Student: How does a binder grip a helical surface where greasy side chains lie among charged and polar ones? The target is a tetratricopeptide repeat-containing protein from unclassified Atribacterota, possibly just one domain of it.

Target: MGTLYNELGKHDEALKCQEEALEISKKFKDEQAMANGLTNIGIIYTDSGKPEEALKLFQEALEINKKNKYQEGIANVFNNIGLAHSKLRETDQALNYYEKALKINKKIGYKEGVATNLGNIGLIYITLGKSEEALKYYQEALEVFIHMNAEPRIEILLKLIKIIEEEKKEK

Starting minibinder, 64 residues: DLLEKFEEVLKSGKASPRDLIEIAAALLAYWQQRFGGADPKIREADEKRFNELADRILRILEKK

Predicted structure:
């Protein structure tokens, strides 16, 4: 039999499965499942080096979620749009969409989403060489992790903050 | 695997302090993006790998 997968074939199989699921959701006119399916396909495109194609699918999912006023879905799509722009090295666009997602997630009280958005914003500022700005976002993320009792993430984030502070001392 | 790539960069000894910060930030973002829903044993193994990499980065920076 040998190995059933290779990295290229694994992406194609995942994509084929998600496209079939999307067709089923369209047949039953399940708009939430349609938006989720488009988002999942877009994530596969982003991860496989096709962020421009992903953005087209995310725009379609965004329209459906906005039509249905599904705030958590809108925030999730905004975060994934930000990730696609980050892959394209379009940092201003990535920041813009991460901040849109953050605003919604704070409003609806989705702490996991807030933490994710803050970490992604922090990474952008690190990439820009703006460590002081990144620290502000990581300190806010730390407060969120503490409220969530997310011990493993608290530990890792404290180490990241310390790493940034040690680099500052070397200057 | 992203984690293996970071391990190779750290082992090379060629990463600048700037590179080390970028690796640490990327590790957090990667882990946070994919955290949740996983088998507790898989999640614990990933946490151990993340912590070991973060500690290694700290030791490198503290020596410099």
């Amino acid at each position: 039999m040998g190995t059933l997968y290779n990295e290229l074939g694994k992406h194609d199989e995942a994509l084929k499965c998600q496209e079939e699921a999307l067709e089923i959701s369209k047949k039953f006119k399940d708009e939430q499942a349609m938006a989720n399916g488009l988002t999942n396909i877009g994530i596969i495109y982003t991860d496989s080096g096709k962020p421009e194609e992903a953005l087209k699918l995310f725009q379609e999912a965004l329209e459906i979620n906005k039509k249905n006023k599904y705030q958590e879905g809108i925030a999730n799509v905004f975060n994934n749009i930000g990730l696609a722009h980050s892959k394209l090295r379009e940092t201003d666009q990535a920041l813009n969409y991460y901040e849109k997602a953050l605003k919604i997630n704070k409003k609806i009280g989705y702490k996991e989403g807030v933490a994710t958005n803050l970490g992604n914003i922090g990474l952008i500022y690190i990439t820009l060489g703006k460590s002081e700005e990144a620290l502000k976002y990581y300190q806010e993320a730390l407060e969120v992790f503490i409220h969530m009792n997310a011990e493993p993430r608290i530990e890792i984030l404290l180490k990241l903050i310390k790493i940034i502070e040690e680099e500052k001392k070397e200057k | 695997d992203l984690l293996e790539k970071f391990e190779e960069v750290l082992k090379s000894g060629k990463a600048s302090p700037r590179d080390l910060i970028e690796i640490a930030a990327a590790l957090l973002a990667y882990w946070q993006q994919r955290f949740g829903g996983a088998d507790p044993k898989i999640r614990e193994a990933d946490e151990k790998r993340f912590n070991e990499l973060a500690d290694r980065i700290l030791r490198i920076l503290e020596k410099k």

Tutor: It has to cover the greasy patches while giving buried polar groups a partner. Here its second and third helices face the target. All structures and binding effects that follow are computed estimates, which only experiments could confirm.

Student: What does the binder mutation L28F do?

Tutor: It is predicted to be advantageous. In helix 2, L28 rests against the target's Y138 and L160. The phenylalanine keeps both and also reaches G119, F145, I156 and L157, probably filling a hydrophobic pocket more completely. This becomes the best design so far, the basis for further changes.

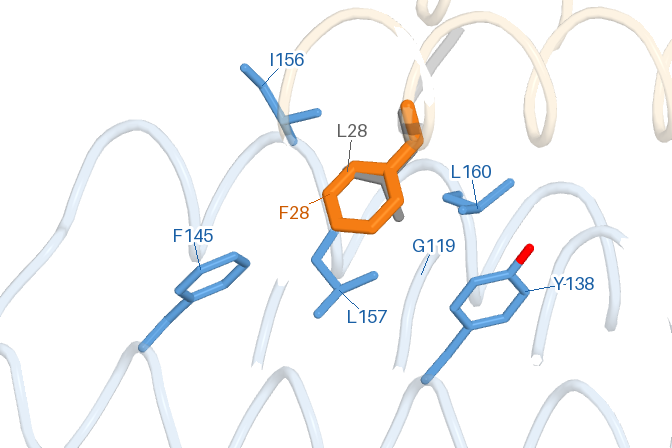
L28F beside target Y138, F145, I156 and L160, with the old side chain gray, the new one orange and target residues blue. Throughout, dashed lines are the polar contacts of just the one model drawn; the text follows the consensus of the predictions, so the two can differ.

Student: And Y30T, in the same helix?

Tutor: Predicted binding is essentially unchanged. Neither side chain makes lasting contact with the target, and the mutation is not kept.

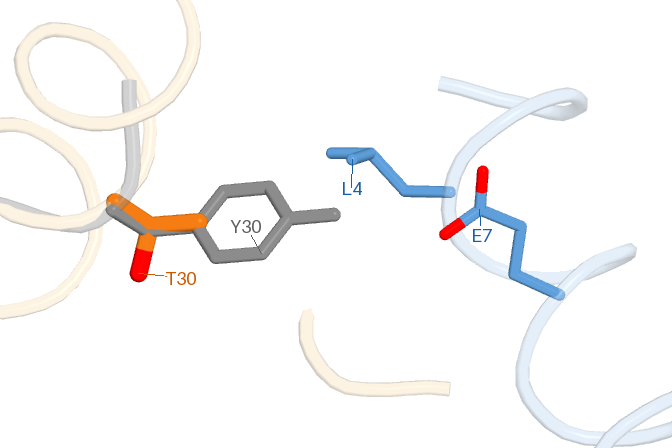
Y30T with target L4 and E7.

Student: What about Y30R with Q32K?

Tutor: The pair is predicted to be very damaging. Position 30 still lacks a partner. In helix 2, Q32 hydrogen-bonds to the target's E112, T116 and R153 and packs against A115 and F145. Lysine trades all that for a salt bridge to E112. That is the likely cause, since an amide can both donate and accept hydrogen bonds, while lysine only donates.

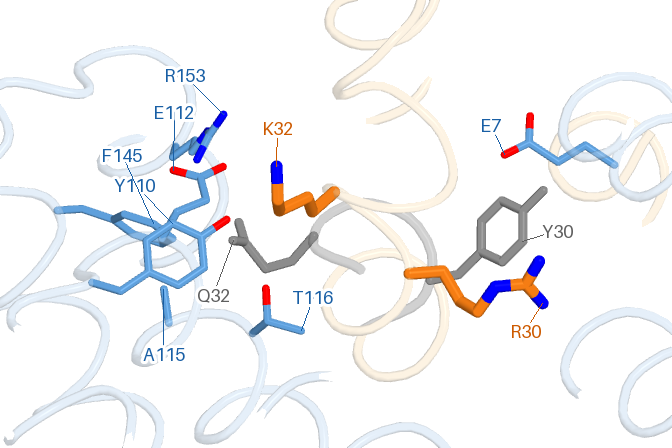
Q32K and Y30R with target residues including E112, T116 and R153.

Student: How do I23L, W31A and L58I fare together?

Tutor: Predicted binding is reduced. Position 23 stays off the interface. Alanine at 31, in helix 2, loses the tryptophan's packing on target R153 and I156. In helix 3, isoleucine at 58 holds target K159 and I163 but lets go of K162. Either loss could matter.

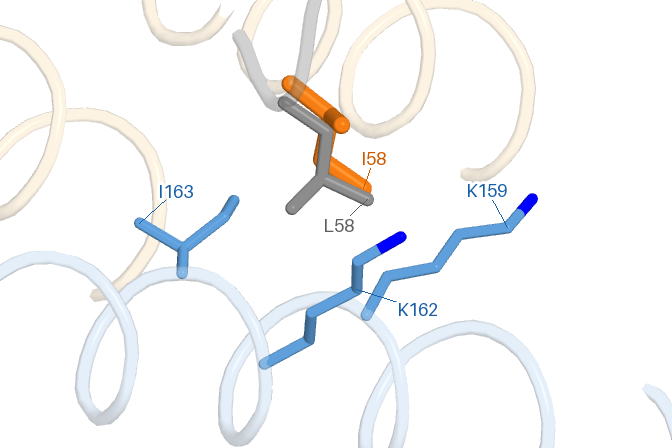
L58I with target K159, K162 and I163.

Student: What happens with R34A?

Tutor: It is predicted to be harmless, but brings no gain and is set aside. In this design, neither residue at this helix 2 position engages the target steadily.

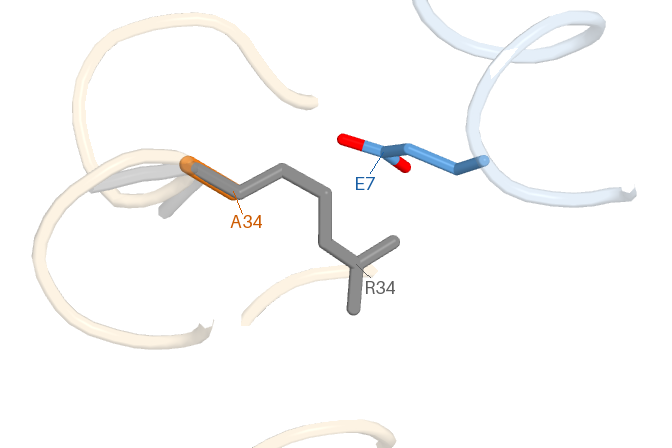
R34A with target E7.

Student: And I21Y with Q32S?

Tutor: This mutant is predicted to be severely harmful. In helix 2, I21 lies against target I126, I164 and E167. Tyrosine shifts to I163 and E167, hydrogen-bonding to the latter's backbone. Serine at 32 keeps only T116, apparently too short to span the glutamine's network. Both mutants lacking Q32 do badly, though neither isolates it.

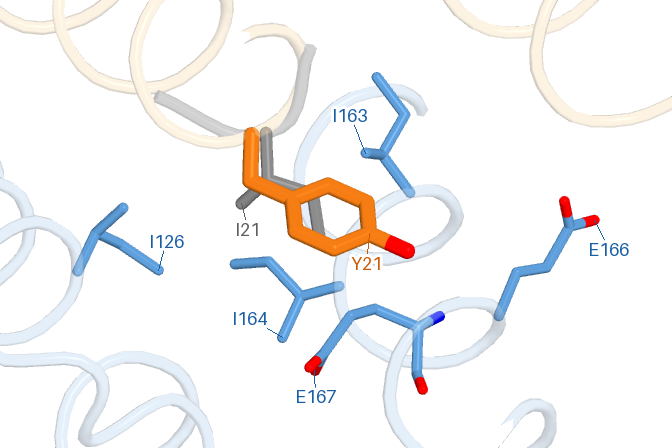
I21Y with target I126, I163, I164 and E167.

Student: What comes of F35Y with K64Q?

Tutor: Predicted binding is improved, and both are carried forward. Late in helix 2, F35 has no steady partner in the best design so far, whereas tyrosine packs against target R153, a fitting neighbor for an aromatic ring. The terminal Q64 only grazes target E170. The tyrosine seems the likelier contributor, but their effects aren't separated.

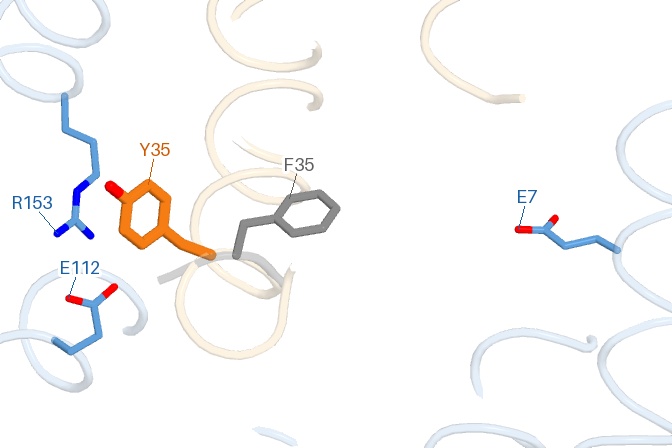
F35Y with target E7, E112 and R153.

Student: How about L58M and E62V, in helix 3?

Tutor: They are predicted to be tolerated. Methionine retains the leucine's contacts with target K162 and I163 and adds E166. Valine packs against E166, removing a like-charge approach by E62. These plausible gains bring no clear benefit, so neither stays.

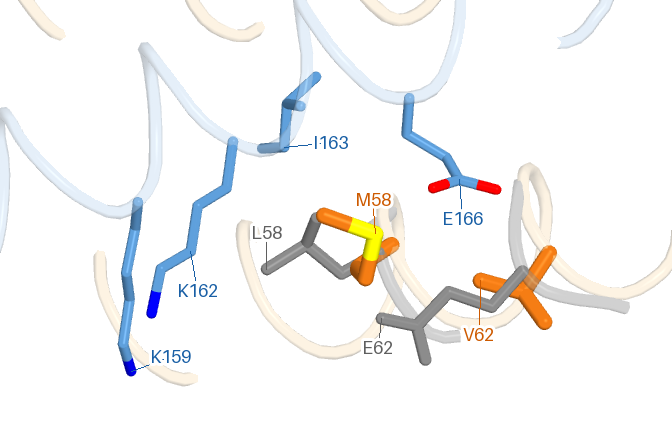
L58M and E62V with target K162, I163 and E166.

Student: And L58F alone?

Tutor: That is predicted to be harmful. The ring touches the same target residues as methionine, while binder L61 loses its packing on E166 and N51 its packing on K159. Perhaps a rigid ring fits less easily than a flexible chain, though the contacts don't settle it.

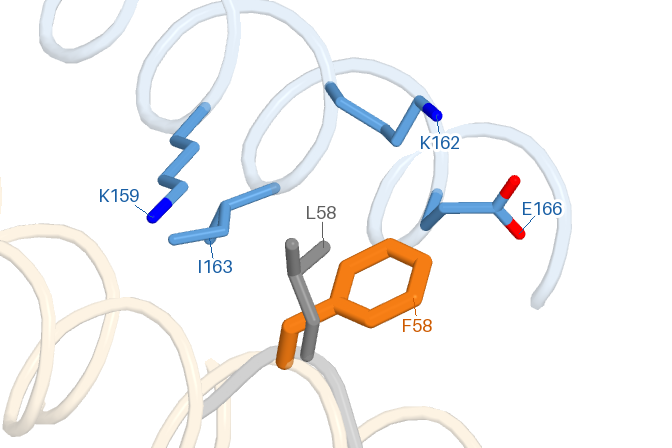
L58F with target K159, K162, I163 and E166.

Student: What do F28V and N51K do?

Tutor: Together they are predicted to be damaging. Valine reaches only L160 in the target's pocket. In helix 3, lysine gives up the hydrogen bond from N51 to target K159 for a salt bridge to E155 and packing on I156. The new charge pair probably cannot make up for the emptier pocket.

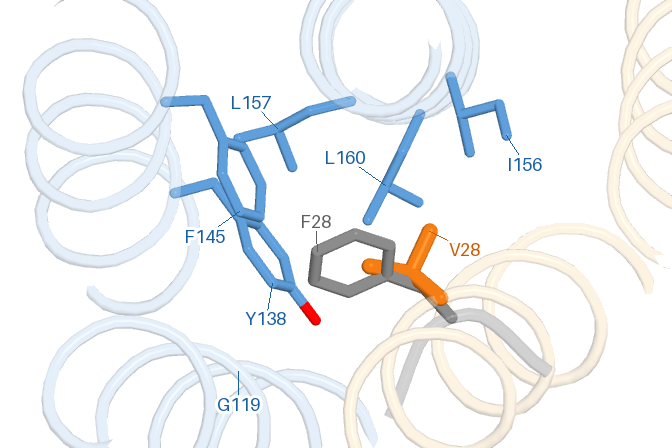
F28V with target Y138, F145, I156 and L160.

Student: What about D1S with F50G?

Tutor: Predicted binding is reduced. The first residue is out of contact either way. Glycine removes the packing of F50 on target I156, which binder F28 also loses. It may loosen helix 3 too, as glycine forms helices poorly.

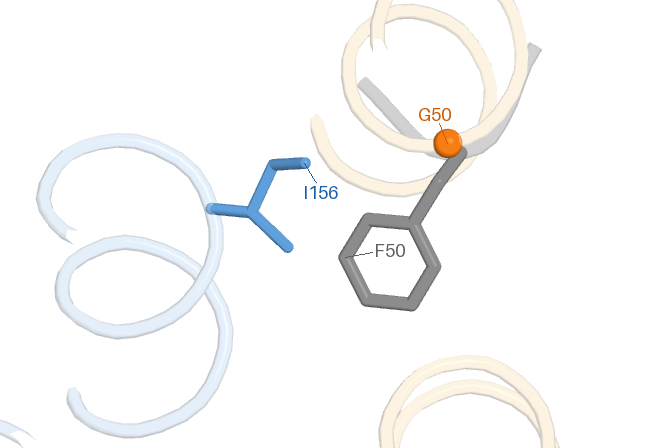
F50G with target I156.

Student: And E8D, Q33N and G36I?

Tutor: The set is predicted to be harmless, with no advantage to retain. Position 8, in helix 1, has no target partner. In helix 2, asparagine preserves the hydrogen bonds of Q33 to target N79 and N120 and touches L83, so either amide seems to serve. Isoleucine packs on target E112, which glycine merely brushes.

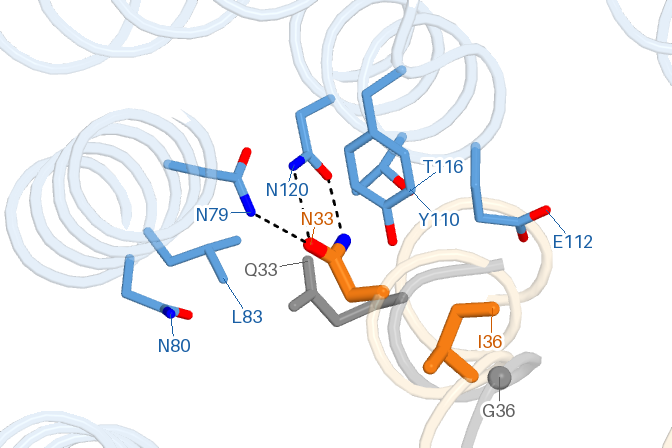
Q33N and G36I with target N79, L83, E112 and N120.

Student: What happens with F28L and D55N?

Tutor: Predicted binding is sharply reduced. Leucine keeps target Y138, F145 and L160 but loses G119, I156 and L157. In helix 3, the salt bridge from D55 to target K159 becomes a hydrogen bond from a neutral amide. The earlier single mutation already favors phenylalanine at 28, and the lost charge may add to the cost.

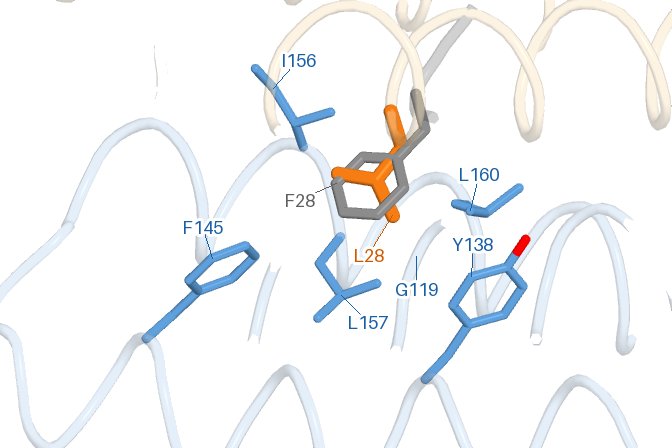
F28L with target G119, Y138, F145, I156, L157 and L160.

Student: How does A24I with D55W fare?

Tutor: It is predicted to be highly damaging. In helix 2, A24 packs on target I163, whereas isoleucine only skims I156 and L160. Tryptophan lies across target E155, I156 and K159 without the salt bridge. Binder F28 also loses G119, I156 and L160, suggesting that the added bulk unseats it.

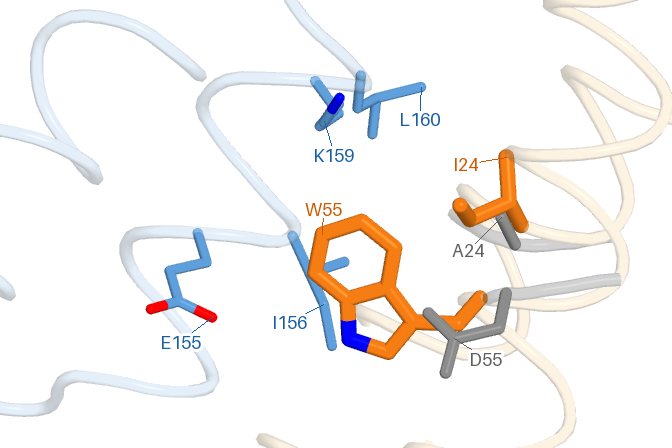
D55W and A24I with target E155, I156, K159 and L160, the old binder overlaid on the new pose.

Student: And F28E with D55W?

Tutor: This is predicted to be very harmful. No reliable bound arrangement emerges, so the new contacts can't be described. Presumably a carboxylate is costly to bury in the hydrophobic pocket, and tryptophan again cannot pair charges with target K159.

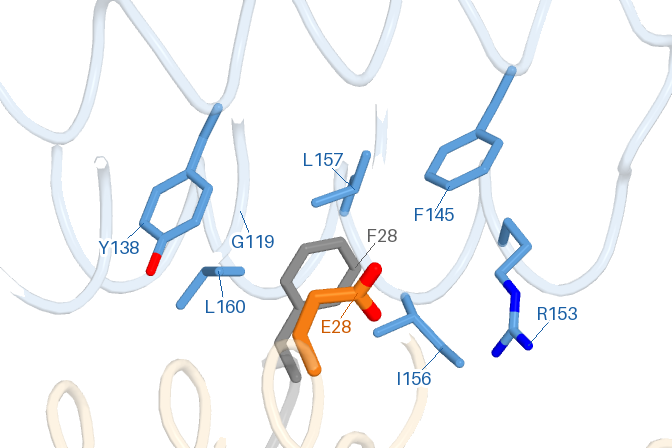
F28E with target Y138, F145, I156 and L160.

Student: What about S16D, A24L and G37R?

Tutor: The combination is predicted to be helpful and becomes the best design so far. Loop position 16 and helix 2 position 37 have no steady target contact before or after. Leucine at 24 packs on target L160 in place of I163, which binder I21 picks up. Leucine may fit better than isoleucine, which branches near the backbone, but both come with other mutations, so the credit is uncertain.

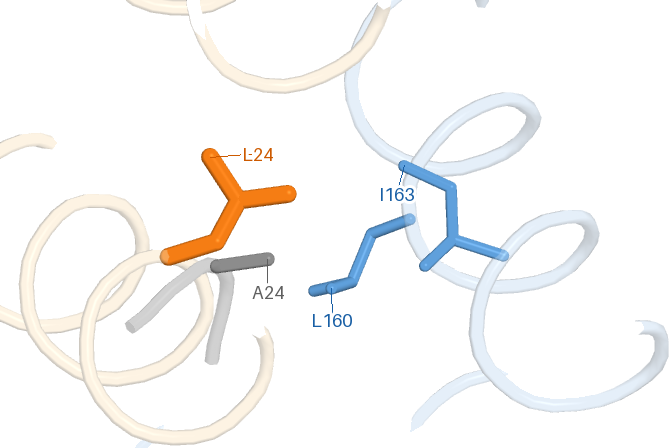
A24L with target L160 and I163.

Student: And E22D, A29L and I57R?

Tutor: Predicted binding is greatly reduced. In helix 2, the shorter aspartate loses the hydrogen bond from E22 to target T127 and most of the packing there and on I126. Leucine presses on target G119, N120 and L123, which A29 barely meets. In helix 3, arginine keeps target I163 and adds a salt bridge to E167. Binder L24 loses L160 and F28 loses I156, so L29 may wedge the helices apart, although any of these mutations could contribute.

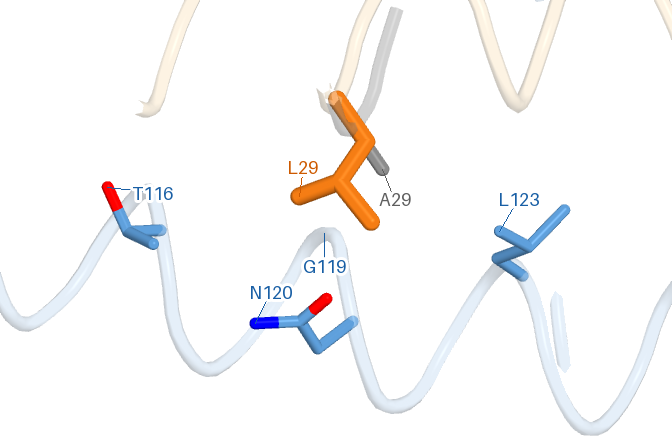
A29L with target T116, G119, N120 and L123.

Student: Which design comes out best overall?

Tutor: The one carrying S16D, A24L, L28F, F35Y, G37R and K64Q. Its predicted binding is greatly improved over the start, and its interface is modelled with confidence.

Final design: DLLEKFEEVLKSGKADPRDLIEILAALFAYWQQRYGRADPKIREADEKRFNELADRILRILEKQ

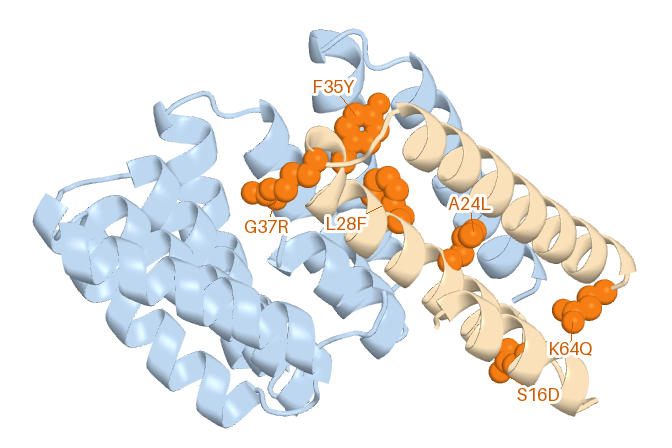
The final complex, with the target pale blue, the binder pale orange and side chains that differ from the start as orange spheres.

Student: So what does this target want from a binder?

Tutor: The predictions favor phenylalanine at binder position 28, in the pocket of target Y138, F145, I156, L157 and L160. This is the best-isolated gain. Nearby they favor glutamine at 32, bonding to target E112, T116 and R153, and aspartate at 55 opposite target K159.

Around these, the favored design sets aromatic W31, Y35 and F50 against target R153 or I156, L24 against L160, and aliphatic I21, I57, L58 and L61 against I163. E22 reaches target T127, and an amide at 33 meets N79. Most of these preferences come from combined mutations or modelled contacts, so they are less certain.

The predictions argue against a small or charged residue at 28, replacing Q32, stripping the rings from 31 or 50, and adding bulk at 29 or 55 or phenylalanine at 58. A new salt bridge is not enough when a mutant gives up close packing or a hydrogen-bond network.